Editing a helical minibinder against an XRE family regulator

The site on this XRE family transcriptional regulator from Actinomycetota posed a problem of mixed chemistry. Phenylalanine, methionine and valine offered nonpolar surface, but they lay among arginines, acidic side chains and the backbone of a loop. A binder had to cover the greasy parts while accommodating the charges around them.

Target sequence: MKRKVDYRWRLREIMAQHGMFRTNDLTPHLVERGINLSSSQIHRLVTGTPERLSLPVPTALCDIFDLTPADLIVTTAEKVARKTATGHGHQVVDLAETRPTRARERIGGMPRTSGSRP

Starting binder, 92 residues: DLEAKKAARLYKGFMRALRRHVRKFGGITKEVVQSVQEAFTNFLFGIVEKDATLKDLDKVEKAQLKKNPDYAPFIRALFGDLRTLYREIILN

Predicted structure:
């Protein structure tokens, strides 16, 4: 029995929640936290799905947006199994109870005691 | 920056419409909500950086219908509202 793991990189969604719609919008915030990436590196960070990151980068992003790593990287894991075609194979929604991600209207100036959610 | 302000207004309208339709239809999975959210967010970056249009929004809807065919009524209703918002905010 093997395990399949995967992930989603949520940076664009988080940027949108904070009114950022240009890749270079991150640059000054990263520089403020000692992260000096080229325009090309920032573009790939925002538009792509990174496979390798030095830990200071996601750390800075979490501080910029008042997040935990789990807010930024959403993971999945499942068994790799062969399934006979029998019909409904999708899961029952665990968010059917209306647990939306909290959106932030602004960045900076606030204590970081809220918003940590896996 | 006027384009970013318009995109932010459109995002807020999108989130409001998304929540409304998720409640109205019921049974919308987390994965479907995330898929639609991610696709529309990419479209918003396209408005600001690549002059994305209603044709691009139509392509996003078609892709979502193909990826999540069991949720077509939800997707069509949501994207109907999104086209209205685009016309009001981007096209005036």

The binder met the site with helices 1 and 2. Each mutant was made by editing the working design, the best binder up to that point. All structures and binding effects were model predictions, and experiments might show otherwise.

1. Mutant Asp51 to Gly was predicted to be affinity-enhancing. Neither residue made steady contact with the target from this binder loop, so the interface did not explain the gain. Glycine may have suited the loop's backbone angles. This became the working design.

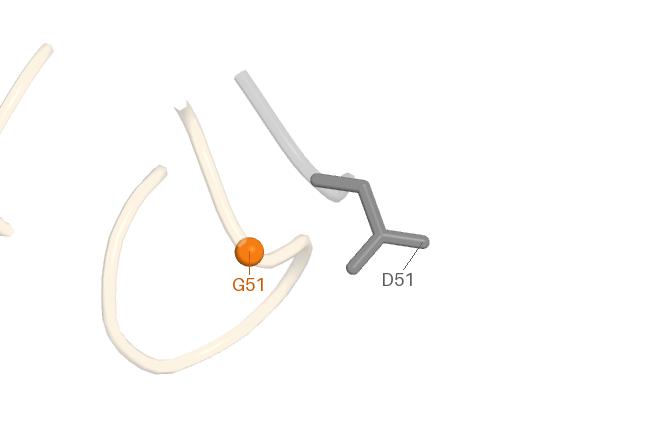
Asp51 to Gly, with no target residue near enough to draw; in close-ups the old side chain is gray, the new one orange and the target's residues blue. Here and below, any dashes link polar atoms that lie close in one sampled model; the discussion ignores those that don't recur across predictions.

2. Thr41 to Ile with Leu44 to Asn, both in helix 2, gave essentially no predicted change from the working design. Ile41 extended threonine's packing on target Arg12 to Glu13 and Ala16, while Asn44 still lay against target Phe21. The binder shifted, losing contacts with target Gln17 and Arg22. Gains and losses may have cancelled, and neither edit was kept.

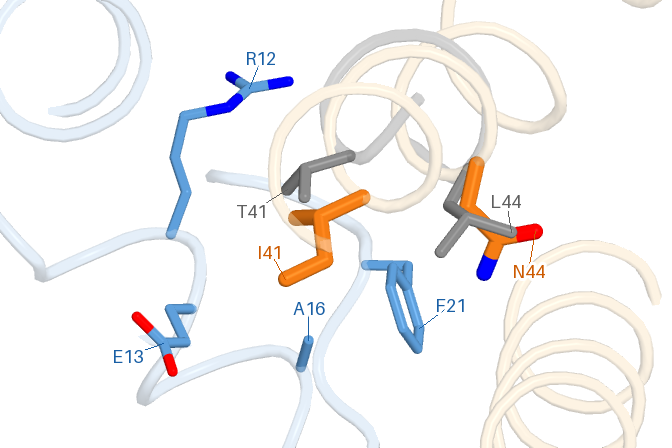
Thr41 to Ile and Leu44 to Asn, with target Arg12, Glu13, Ala16 and Phe21.

3. With Val33 to Trp and Val48 to Glu, modelled affinity was far lower than the working design's. Position 33 made no steady target contact either way. Val48, in helix 2, had rested on target Phe21 and Arg22, but glutamate held only Arg22, and binder Asp1 lost its salt bridge to that arginine. Replacing nonpolar cover with charge was a plausible cause, though the pair could not be separated here.

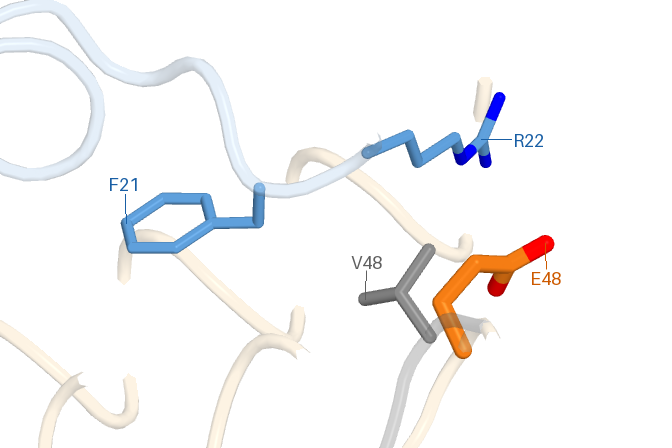
Val48 to Glu beside target Phe21 and Arg22, with the old binder overlaid on the new pose.

4. The mutant combining Glu3 to Arg and Val48 to Ile was predicted to be strongly affinity-lowering. Glu3, in helix 1, had only grazed target Arg22, and arginine put a like charge beside it. Ile48 retained valine's contacts with target Phe21 and Arg22. Repulsion, the extra bulk at 48, or both could have been responsible.

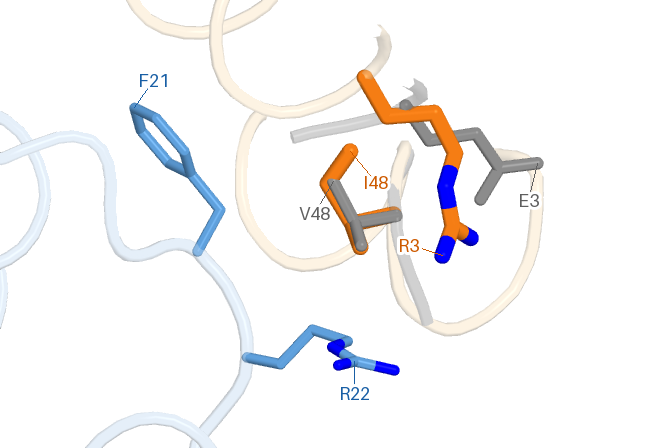
Glu3 to Arg and Val48 to Ile, with target Phe21 and Arg22.

5. Phe45 to Trp was a large predicted regression from the working design. From helix 2, phenylalanine had nestled among target Arg12, Met15, Phe21, Arg22 and Val46. Tryptophan kept these partners and added a hydrogen bond to the Arg12 backbone. However, the binder moved, detaching its Gln34 from target Arg8 and its Glu49 from target Arg22 and Thr23. The larger ring apparently fitted only at its neighbours' expense.

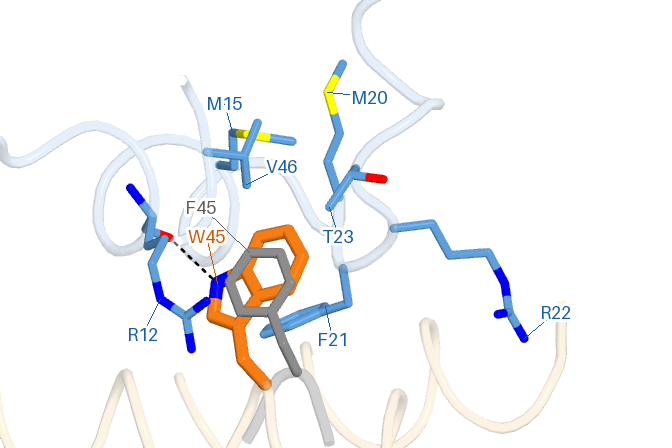
Phe45 to Trp among target Arg12, Met15, Phe21, Arg22 and Val46.

6. For Phe45 to Asp, computed affinity was far lower. No reliable binding arrangement emerged, so new contacts could not be assigned. A short carboxylate was probably a poor occupant of this largely nonpolar pocket, despite the flanking arginines.

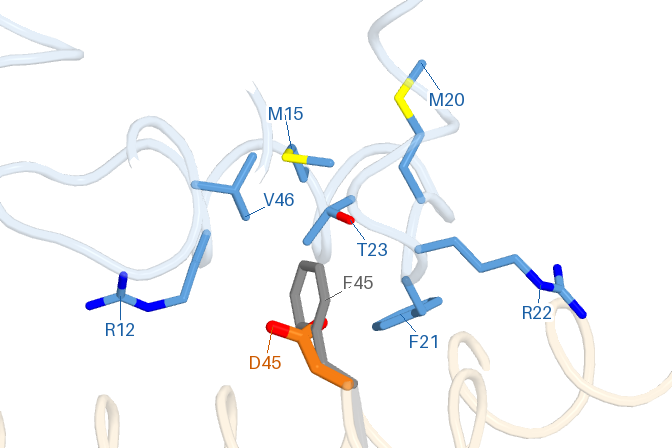
Phe45 to Asp, placed on the earlier design's pose, with target Arg12, Met15, Phe21 and Val46.

7. Mutant Glu3 to Gln was modelled as affinity-preserving. The faint contact with target Arg22 disappeared and the binder shifted, suggesting that this negative charge had contributed little. The working design was unchanged.

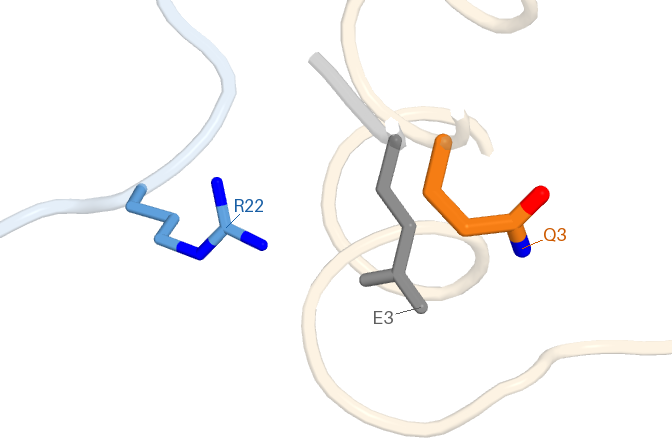
Glu3 to Gln near target Arg22.

8. Phe45 to Ile marked a steep predicted regression. Isoleucine still touched target Arg12 and Phe21 but no longer reached Met15, Arg22 or Val46. A new hydrogen bond from binder Gln37 to target Glu13 did not compensate. Nonpolar character alone seemed insufficient without the ring's reach and shape.

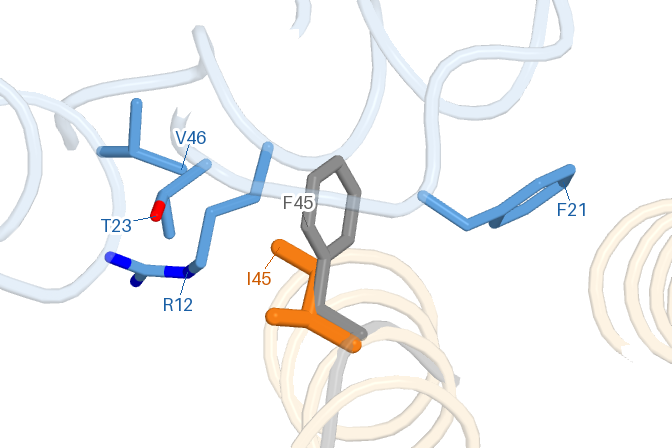
Phe45 to Ile with target Arg12, Phe21 and Val46, the old binder overlaid on the new pose.

9. With Glu31 to Ile and Phe45 to Met, expected affinity was lower than the working design's. Ile31, in helix 2, brushed target His90, where glutamate had made no steady contact. Met45 kept phenylalanine's partners except target Arg22, and binder Asn42 lost its hydrogen bond to target Arg12. A flexible chain may have filled the pocket less well than a flat ring, although either edit could have contributed.

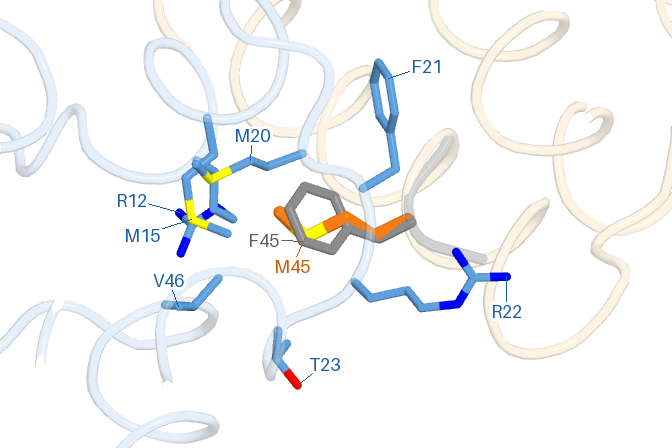
Phe45 to Met among target Arg12, Met15, Phe21, Arg22 and Val46.

10. The mutant pairing Phe45 to Gln with Glu49 to Gln was predicted to be severely affinity-lowering. The complex could not be placed with confidence. The edits removed both the pocket's aromatic occupant and an acid beside target Arg22 and Thr23. A polar residue at 45 was suspect, as with aspartate, but was not isolated here.

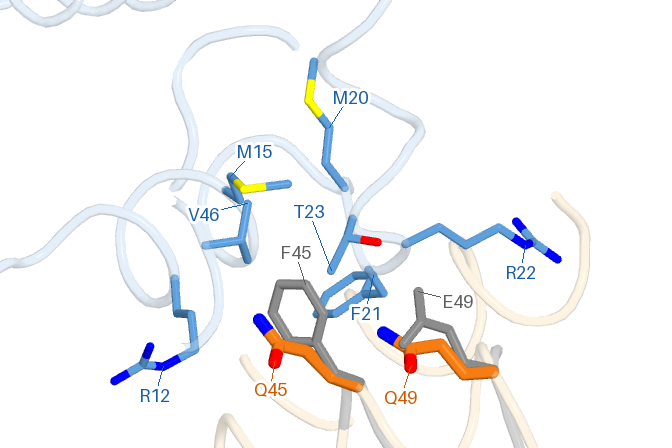
Phe45 to Gln and Glu49 to Gln, placed on the earlier design's pose, with target Arg12, Met15, Phe21, Arg22 and Thr23.

11. Glu49 to Pro was a large computed step back. Glutamate had lain along target Arg22 and hydrogen-bonded to the Thr23 backbone. Proline did neither, and binder Phe45 also slipped off Arg22. Lacking a backbone NH, proline may additionally have distorted this end of helix 2.

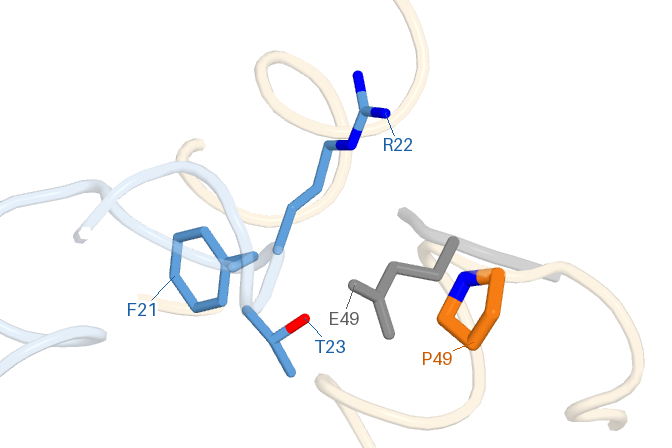
Glu49 to Pro beside target Phe21, Arg22 and Thr23.

12. For Tyr11 to Ser, predicted affinity was lower. From helix 1, tyrosine had covered target Ala16, Gln17 and Phe21, whereas serine offered only a hydrogen bond to the Ala16 backbone. In the shifted complex, binder Phe45 lost target Met15, Arg22 and Val46. The tyrosine ring seemed to help seat the neighbouring helix as well.

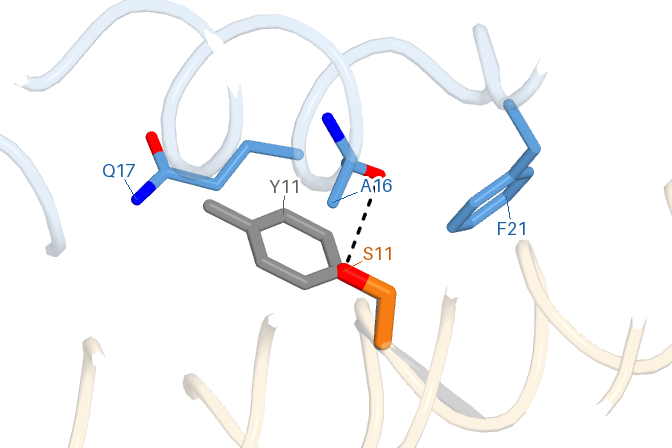
Tyr11 to Ser with target Ala16, Gln17 and Phe21, the old binder overlaid on the new pose.

13. Mutant Ala8 to His was modelled as affinity-enhancing. Alanine, in helix 1, had scarcely reached target Gly19 and Phe21. Histidine packed against both and hydrogen-bonded to the target's Gln17 backbone, though binder Phe45 lost Arg22 as the binder resettled. A polar ring plausibly suited this mix of aromatic surface and exposed backbone. This became the working design.

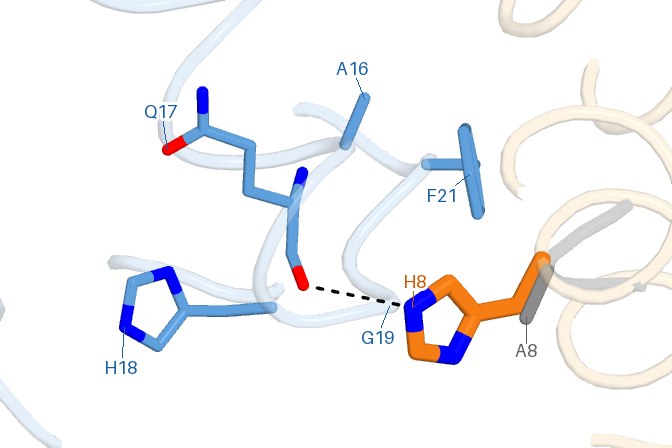
Ala8 to His with target Gln17, Gly19 and Phe21, the old binder overlaid on the new pose.

14. Asp1 to Pro with Phe45 to Met was a major predicted regression. The binder's first residue gave up a light contact with target Arg22. Methionine reached Arg22 but lost target Met15, and the binder moved. Both mutants carrying Met45 had now fared worse, though each included another edit.

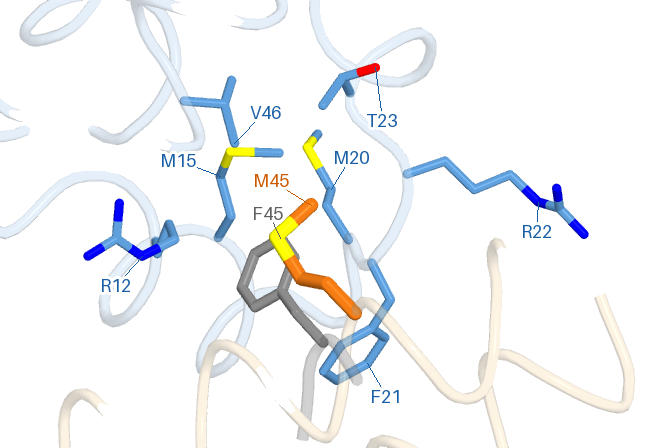
Phe45 to Met with target Arg12, Met15, Phe21, Arg22 and Val46.

15. For Phe25 to Leu, computed affinity was about the same. Neither side chain at this helix 1 position engaged the target steadily. A shift returned binder Phe45 to target Arg22 without evident benefit, and the edit was not kept.

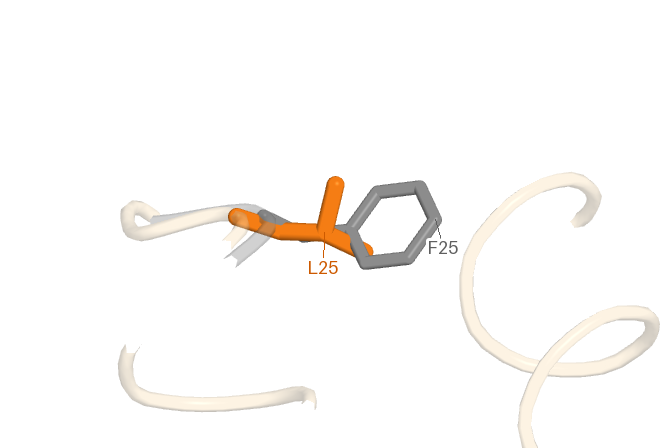
Phe25 to Leu, with the old binder overlaid on the new pose and no target residue near enough to draw.

16. The mutant combining Ala4 to Glu and Thr41 to Ile was predicted to be affinity-enhancing. Ala4, in helix 1, had only skimmed the target loop. Glutamate packed on target Arg22 and hydrogen-bonded to the backbone of Phe21 and Arg22, despite approaching the like charge of target Asp25. Ile41 again spread from target Arg12 onto Glu13 and Ala16. Either edit could have helped, and both entered the working design.

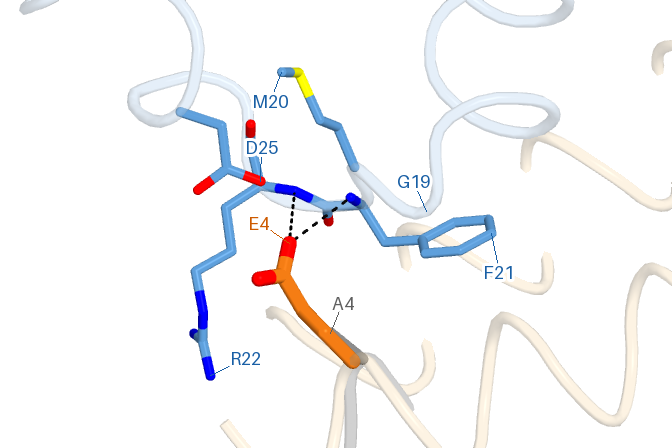
Ala4 to Glu with target Gly19, Phe21, Arg22 and Asp25.

17. Val48 to Glu, now alone, was a large predicted regression. Glutamate retained valine's contacts with target Phe21 and Arg22, but the binder shifted and its Asp1 again lost the salt bridge to Arg22. Burying a carboxylate against Phe21 was probably costly, and this edit could have sufficed to explain mutant 3.

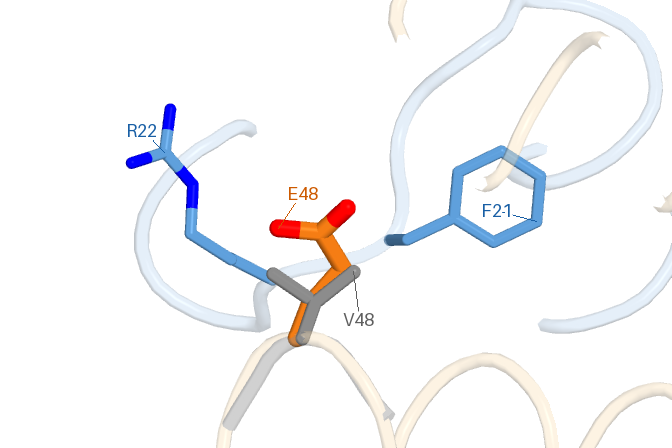
Val48 to Glu beside target Phe21 and Arg22, with the old binder overlaid on the new pose.

18. For Glu4 to Gln, modelled affinity was about the same. Glutamine kept the packing on target Arg22 and the bond to the Phe21 backbone. It lost the Arg22 backbone bond but replaced the like-charge approach to target Asp25 with a hydrogen bond. Negative charge therefore seemed optional here, and Glu4 stayed.

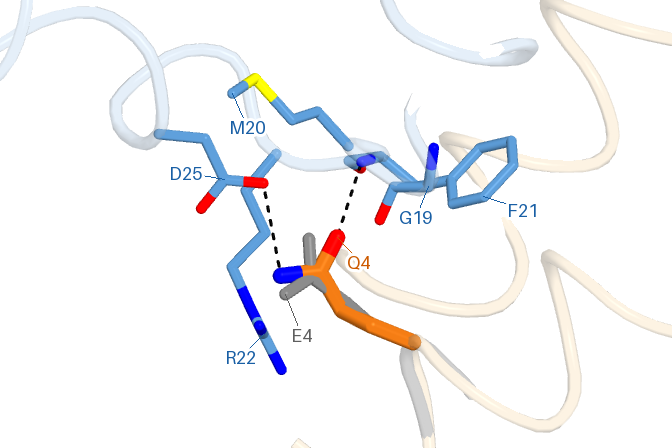
Glu4 to Gln with target Phe21, Arg22 and Asp25, the old binder overlaid on the new pose.

The best design overall was mutant 16, carrying Ala4 to Glu, Ala8 to His, Thr41 to Ile and Asp51 to Gly. It was predicted to bind far better than the starting binder, with a confidently modelled interface.

Final sequence: DLEEKKAHRLYKGFMRALRRHVRKFGGITKEVVQSVQEAFINFLFGIVEKGATLKDLDKVEKAQLKKNPDYAPFIRALFGDLRTLYREIILN

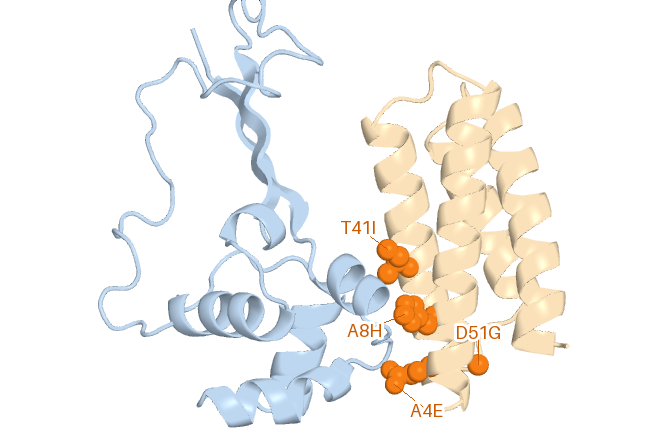
The final complex, with the target pale blue, the binder pale orange and side chains that differ from the start as orange spheres.

The predictions favored a nonpolar centre built around target Phe21. Binder position 45 wanted phenylalanine, set among target Arg12, Met15, Phe21 and Val46; every replacement tried, alone or paired, did worse. Val48 and the ring of Tyr11 supported that centre from the binder's two helices.

At the rim, the predictions favored side chains able to reach the target loop: histidine at binder position 8, glutamate or glutamine at 4, and Glu49 against target Arg22 and Thr23. Binder Ile41 and Gly51 were also in the best design, although the first was never tested alone and the second was unexplained by contacts. Edits to avoid were an acid at 45 or 48, serine at 11, proline at 49 and, less certainly, a positive charge near target Arg22. An added hydrogen bond did not rescue mutants that disturbed the central packing.